Researcher: The target is a DUF6916 family protein from Oceanospirillales.

Target sequence: MDNLDKNLFTEIINQAVSVDLPDGSGAAELVITEVESCSLNGDEWESFCVCLQGEDNCHLPQGTYQVSHAIFGTQDIFLSPKSPTDYEIIINRKKA

Starting nanobody, numbered sequentially along the chain: EVQLVESGGGLVQAGGSLRLSCVASGITISNDIVAWYRQPPGNERDWVATIFKEYKFYADSVKGRFTVSRDNAKNTLYLQMNSLEPEDTATYYCWDHDAKIWGQGTLVTVSS

The two are predicted to dock like this:
């Protein structure tokens, strides 16, 4: 997670990530559509949101998933649904 | 001609170290997504590590033991493997995601 920063996600806007389904039946594809900065007061932390969109019947509940991409391989990432097809990853990380 | 050529494999005792090299020719890998994979005997090819710009990512099984790096002047990708275990026995392949090419592989055998 430490190397998953805003700049990295910005590099892969409009690319898909693969999200393993928890029942082992396969994977869903979510496309990164937007990366938004949330500035917190203070010099030690940054916060940003990665917005993702799935297919019409995606329906992923909130939780931690194995998420894969060519750059970062497979990582455990917490996903929050905004709608049946729209999802977000919120990352709060300590600045170097 | 575009190719990736791995070297540095061999036989090593558990706990030992090896450094693998992957030399690219016909393409420049400095800004590409480049990775190491390994294929244990009789098994699938598994992701090991990726380097992209300043970003480095590792499979959980190798974190803390393996280090991926790149020398842009030599157009070469490296994998430093420390604290080797018998489970690390595999043919190691270099992959350039942008060019969609594999190297020929280099065999690493870790004996107990």
């Amino acid at each position: 997670m430490d190397n998953l920063d805003k700049n990295l996600f910005t590099e892969i806007i409009n690319q898909a990530v693969s999200v393993d389904l928890p029942d082992g039946s396969g994977a869903a594809e979510l496309v990164i559509t937007e990366v938004e900065s949330c500035s917190l007061n203070g010099d030690e932390w940054e916060s940003f949101c990665v917005c993702l969109q799935g297919e019409d019947n995606c329906h992923l509940p909130q939780g931690t998933y194995q998420v894969s991409h060519a750059i970062f391989g497979t990582q455990d990432i917490f996903l929050s649904p905004k709608s049946p097809t729209d999802y977000e990853i919120i990352i709060n990380r300590k600045k170097a | 001609e575009v190719q990736l050529v791995e070297s540095g494999g061999g036989l090593v005792q558990a706990g030992g170290s090896l450094r693998l090299s992957c030399v690219a020719s016909g393409i420049t890998i400095s800004n590409d997504i480049v990775a190491w994979y390994r294929q244990p005997p009789g098994n699938e090819r598994d992701w090991v590590a990726t380097i992209f710009k300043e970003y480095k990512f590792y499979a959980d099984s190798v974190k803390g033991r393996f280090t991926v790096s790149r020398d842009n002047a030599k157009n070469t990708l490296y994998l430093q493997m420390n604290s080797l275990e018998p489970e690390d026995t595999a043919t190691y392949y270099c992959w350039d995601h942008d060019a969609k090419i594999w190297g020929q592989g280099t065999l690493v055998t870790v004996s107990s």

Modeller: All structures and outcomes here are model predictions, untested by experiment.

Researcher: Is the K53R mutant a weaker or stronger partner for the target?

Modeller: Stronger, the model predicts, so it becomes the baseline. Lysine and arginine at this CDR2 position both form a salt bridge with the target's helical E11, so the contacts alone don't explain the gain. Arginine's broader charged group may engage the carboxylate better.

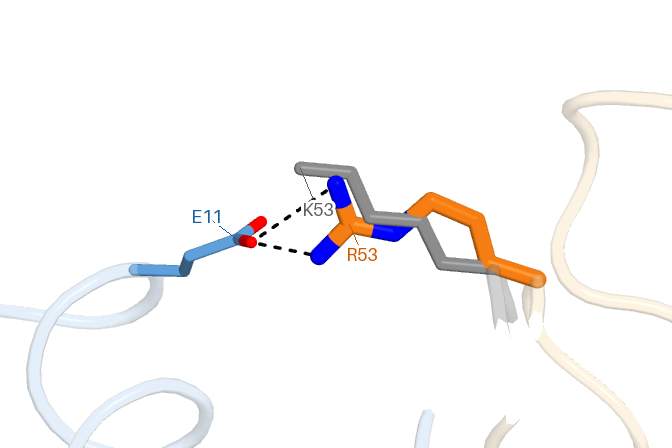
K53R beside target E11, with the old side chain gray, the new one orange and target residues blue. Throughout, dashed lines are the polar contacts of just the one model drawn; the text counts only contacts that most of the models share.

Researcher: Is R53E+Y55R a stronger or weaker binder than that baseline?

Modeller: Predicted to be far weaker, with no reliable binding pose. The baseline has the salt bridge, plus a CDR2 tyrosine that packs against target N3, D5 and L8 and hydrogen-bonds to D5. Glutamate could repel target E11, but the two swaps can't be judged separately.

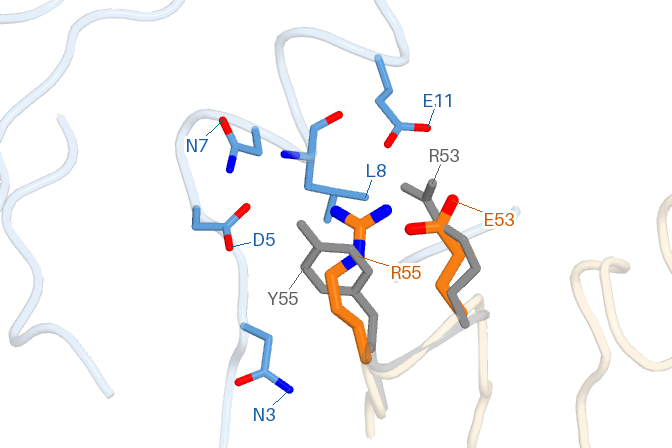
R53E+Y55R laid onto the baseline pose, near target D5, L8 and E11.

Researcher: After Y55D, does the nanobody bind more or less avidly?

Modeller: Much less avidly, by prediction, and the model can't place it confidently. Aspartate probably can't replace the ring's packing, and it would bring a negative charge toward the target's acidic D5.

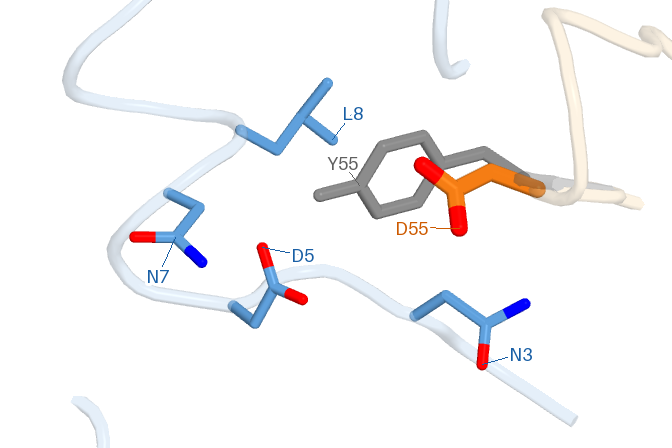
Y55D laid onto the baseline pose, near target N3, D5 and L8.

Researcher: What happens to binding with F52I+E54K?

Modeller: It is expected to fall sharply, and no dependable pose emerges. In the baseline's CDR2, F52 rests on target I71, while E54 makes no lasting contact. That makes the lost ring the likelier cause, though the charge reversal could contribute.

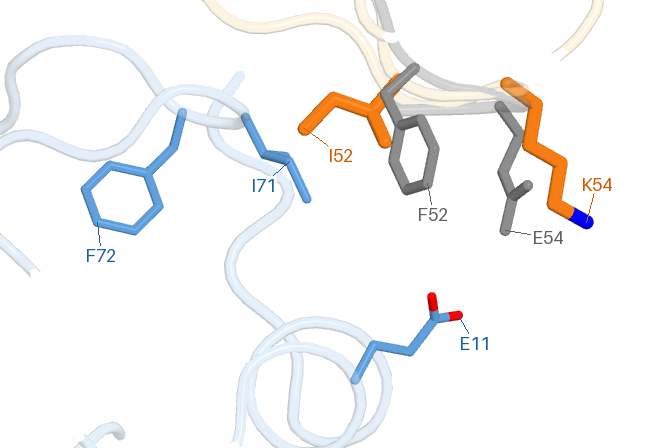
F52I+E54K laid onto the baseline pose, near target E11, I71 and F72.

Researcher: Does F52Q+Y55L make a weaker or stronger partner?

Modeller: Far weaker in the model, with its placement uncertain. The binder gives up two rings, one against target I71 and one against N3, D5 and L8. Glutamine is polar and leucine can't hydrogen-bond to D5, so either might be responsible.

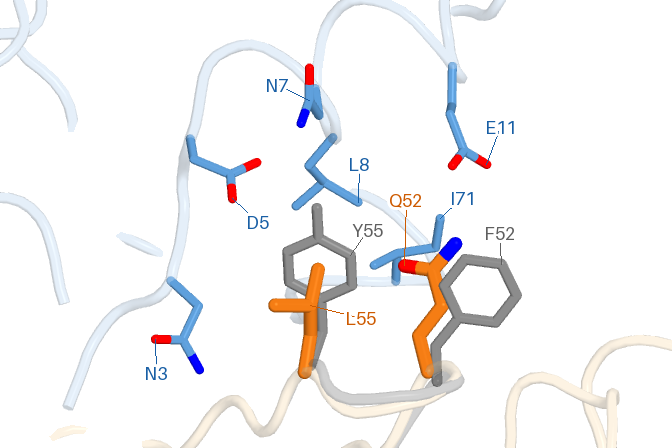
F52Q+Y55L laid onto the baseline pose, near target D5, L8 and I71.

Researcher: Is Y55D+F57Y stronger or weaker than the baseline?

Modeller: Much weaker, as computed, and without a convincing pose. The binder's F57, also in CDR2, normally touches target N3, L4, L8, I71 and F72. Y55D alone already brings a large drop, so we learn little about tyrosine at 57.

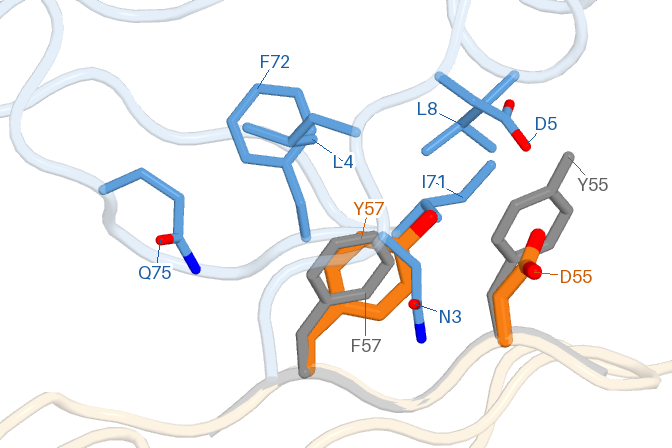
Y55D+F57Y laid onto the baseline pose, near target D5, L8 and F72.

Researcher: With F57M alone, is binding more or less avid?

Modeller: Far less avid, the prediction says, and no clear pose forms. The phenylalanine bridges two stretches of the target, one around L4 and L8, the other at I71 and F72. Methionine is hydrophobic too, so the ring's shape probably matters.

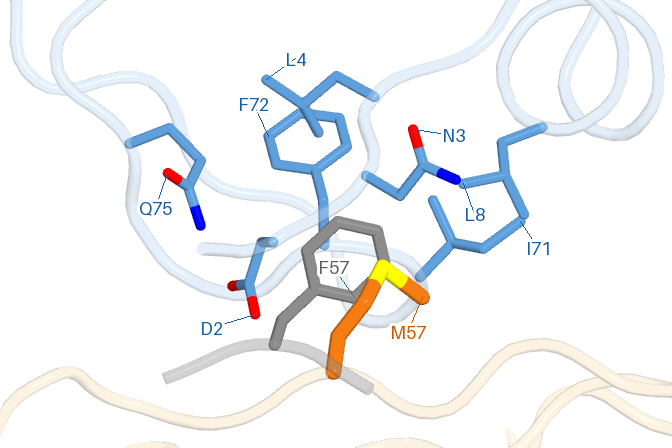
F57M near target L4, L8, I71 and F72.

Researcher: What does H97M do to binding?

Modeller: Predicted binding goes down. This CDR3 histidine lies against target A70, and methionine reaches both A70 and H69. The added contact doesn't explain the loss, though histidine's rigidity or polarity may suit the spot better.

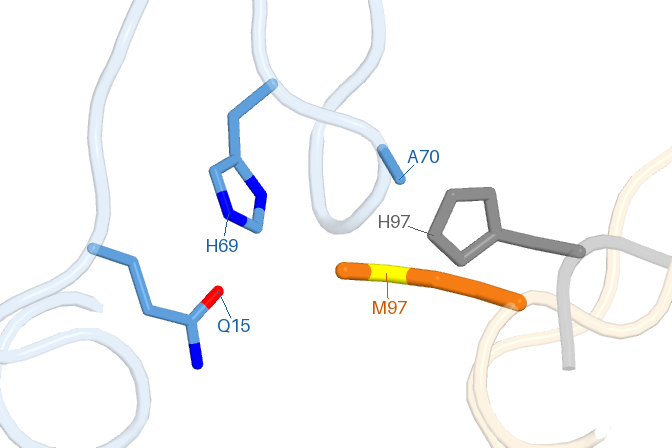
H97M near target Q15, H69 and A70.

Researcher: Is F57N a weaker or stronger partner?

Modeller: Weaker in the prediction, and the nanobody docks differently. Asparagine leaves the ring's largely hydrophobic patch, hydrogen-bonds to the target's E11 backbone and to Q15, and packs against Q15. These polar contacts apparently don't make up for the original fit.

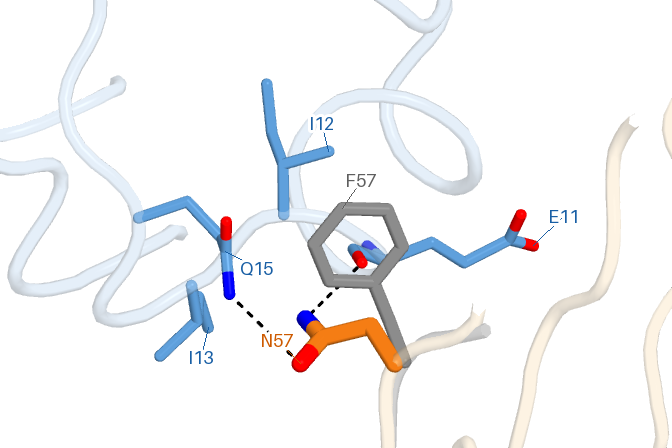
F57N near target E11 and Q15, with the old binder laid onto the new pose.

Researcher: Does Y55F bind more strongly or weakly than the baseline?

Modeller: Far more weakly, the model suggests, with no trustworthy pose. The ring that packs on target N3, D5 and L8 remains, and only its hydroxyl goes. That points to the hydrogen bond with D5 as important.

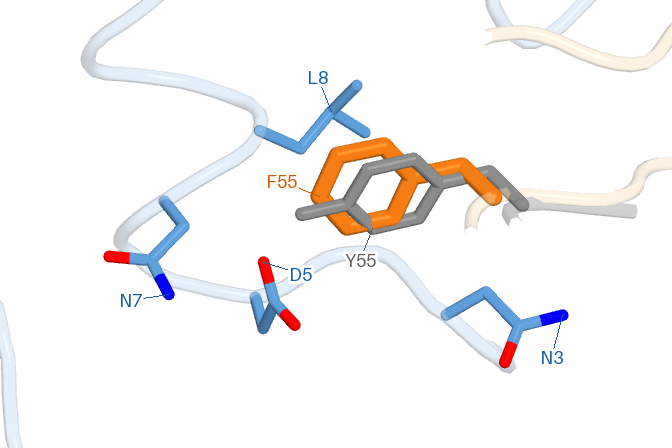
Y55F near target N3, D5 and L8.

Researcher: After F57I, does it bind more or less avidly?

Modeller: Less avidly, as modelled. Isoleucine keeps contact with target L4 and I71 but loses N3, L8 and F72. The binder's T50 gains a hydrogen bond to the target's A70 backbone, and its F52 reaches L8 and E11, but these seem not to compensate for the missing ring.

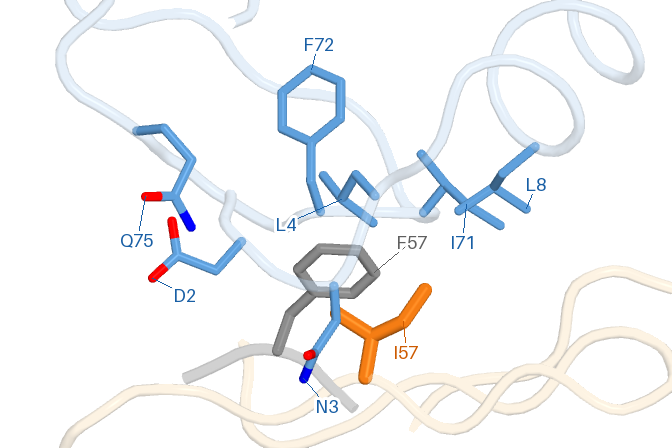
F57I near target L4, L8, I71 and F72.

Researcher: What happens to binding in the T50S mutant?

Modeller: It is predicted to rise, so the baseline now carries K53R+T50S. This CDR2 threonine packs on target I71, whereas serine hydrogen-bonds to the A70 backbone. The binder's H97 gains hydrogen bonds to target Q15 and H69, its F52 meets E11, and its D60 no longer sits near the like-charged target D76. Dropping a methyl group may let the surfaces settle together better.

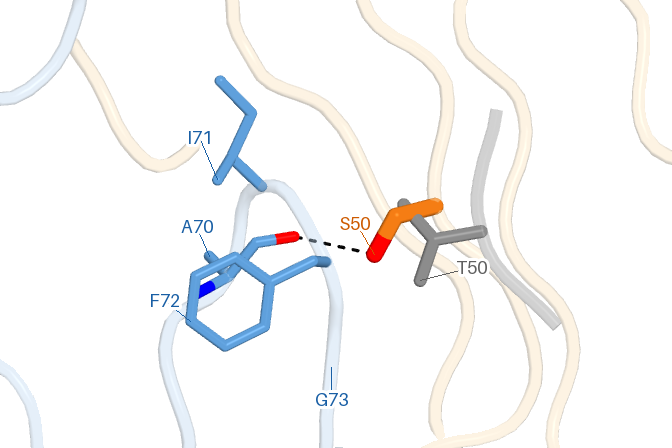
T50S near target A70, I71, F72 and G73.

Researcher: On this new baseline, is Y55F a weaker or stronger partner?

Modeller: Predicted weaker, though this time it keeps a pose. The ring still packs on target D5 and L8, but the hydrogen bond to D5 is gone. The binder's F57 also loses target I71, and its D98 nears the like-charged target E11. The hydroxyl seems useful in both backgrounds.

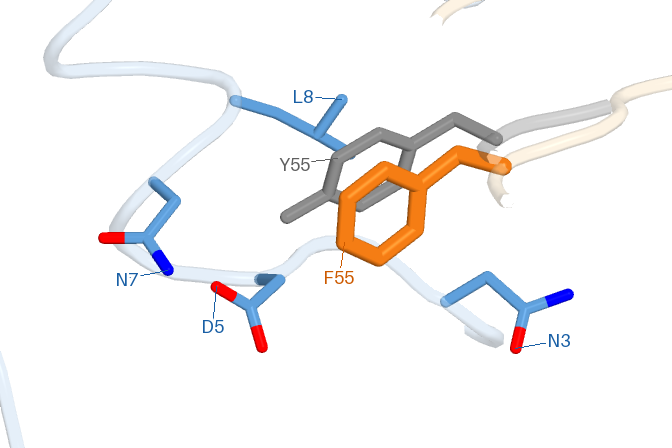
Y55F near target N3, D5, N7 and L8.

Researcher: Is I33L stronger or weaker than the baseline?

Modeller: Much weaker, by calculation, with no settled pose. This CDR1 isoleucine packs against the target's loop residues A70 and I71. Leucine is the same size but branches farther from the backbone, which suggests a fit sensitive to shape.

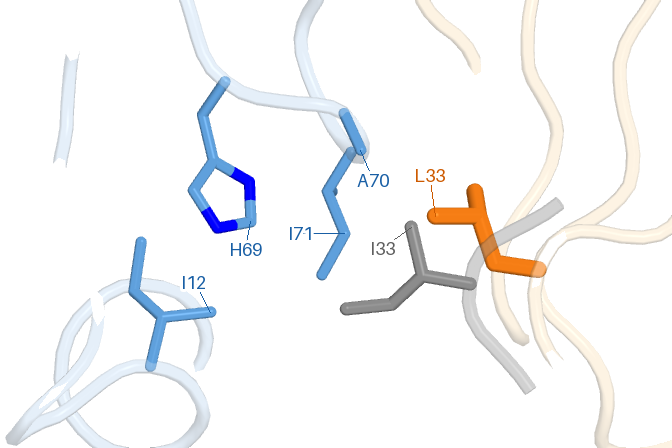
I33L near target H69, A70 and I71.

Researcher: Does Y55M bind more or less avidly?

Modeller: Far less avidly is the prediction, and the docking becomes uncertain. Methionine offers neither tyrosine's flat ring against target D5 and L8 nor its hydroxyl for D5. On this baseline phenylalanine retains a pose, so the ring probably counts as well.

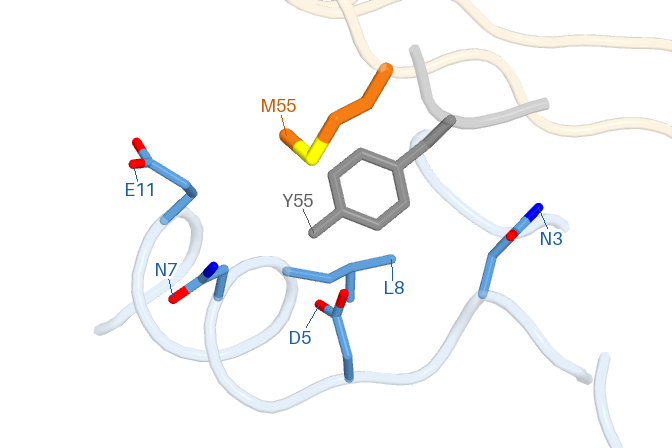
Y55M near target D5, L8 and E11.

Researcher: What becomes of binding with I33E+Y55P?

Modeller: The model expects a steep drop and finds no reliable pose. Glutamate would put a charge against the target's nonpolar A70 and I71. Proline removes tyrosine's contacts with target D5 and L8 and might distort CDR2. Either could be enough.

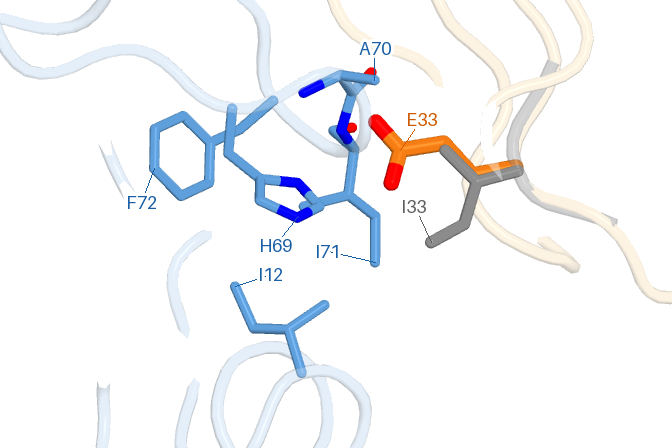
I33E, from the double mutant laid onto the baseline pose, near target A70 and I71.

Researcher: Is F52N a weaker or stronger partner?

Modeller: Predicted to be far weaker, with no confident placement. The baseline's phenylalanine packs on target E11 and I71, and a small, polar asparagine probably can't cover that surface. This single swap shows that position 52 matters by itself.

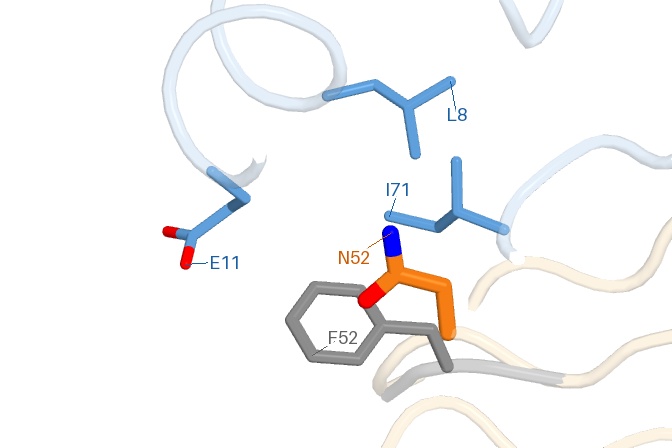
F52N laid onto the baseline pose, near target L8, E11 and I71.

Researcher: Is S50D+F52L a stronger or weaker binder than the baseline?

Modeller: Far weaker in the model, and its pose is unresolved. Aspartate replaces the serine that hydrogen-bonds to the target's A70 backbone, perhaps burying a charge. Leucine removes the ring lying on target E11 and I71. Their effects can't be separated.

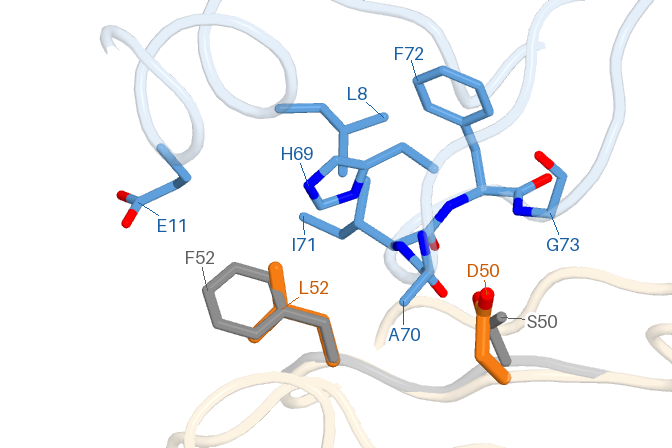
S50D+F52L laid onto the baseline pose, near target E11, A70 and I71.

Researcher: After D32N+S50G, does it bind more or less avidly?

Modeller: More avidly, the model predicts, and both swaps are kept. Position 32 in CDR1 makes no lasting contact before or after. Glycine gives up serine's hydrogen bond and only grazes target A70 and I71. The binder's framework W47 now packs on A70 and hydrogen-bonds to its backbone, and the binder's I33 reaches target H69, although its H97 loses the bond to Q15 and the packing on H69. Glycine may make room for the tryptophan, but neither swap can take the credit alone.

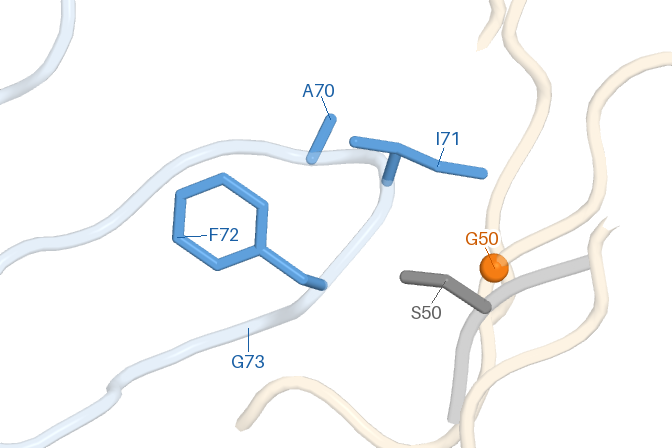
S50G near target A70, I71, F72 and G73.

Researcher: Which design is best overall?

Modeller: The one carrying D32N+T50G+K53R relative to the start. It is predicted to bind far better than the starting nanobody, with a confidently modelled interface.

Its sequence: EVQLVESGGGLVQAGGSLRLSCVASGITISNNIVAWYRQPPGNERDWVAGIFREYKFYADSVKGRFTVSRDNAKNTLYLQMNSLEPEDTATYYCWDHDAKIWGQGTLVTVSS

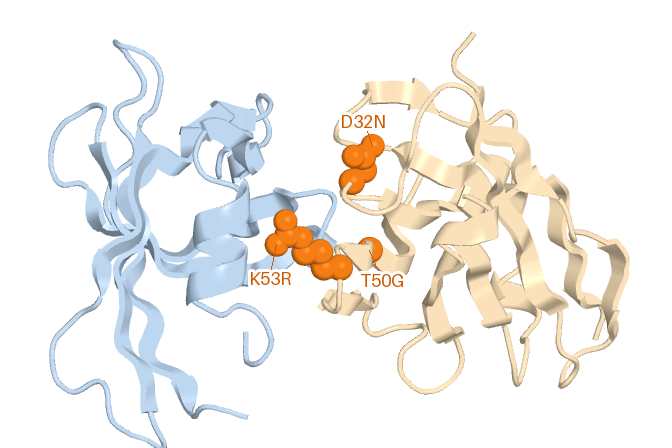
The final complex, with the target pale blue, the binder pale orange and the changed side chains as orange spheres.

Researcher: So what does this target want from a binder?

Modeller: The predictions favor aromatic CDR2 side chains over its largely hydrophobic patch. The binder's F57 spans target N3, L4, L8, I71 and F72, and its F52 covers E11 and I71. Position 55 suits tyrosine, which packs on target D5 and L8 and hydrogen-bonds to D5 and the L8 backbone. At 53, arginine is preferred over lysine for the salt bridge to target E11.

Against the target's stretch from H69 to G73, the models favor isoleucine at 33, histidine at 97 and a small residue at 50, either serine or, alongside N32, glycine. The binder's W47 contacts target A70, F72 and G73, though it is never varied.

The predictions argue against replacing the rings at 52, 55 and 57 with aliphatic or polar side chains, and against even conservative swaps such as I33L and Y55F. Acidic residues facing target D5, E11 or A70 also look unpromising, although most of that evidence comes from double mutants.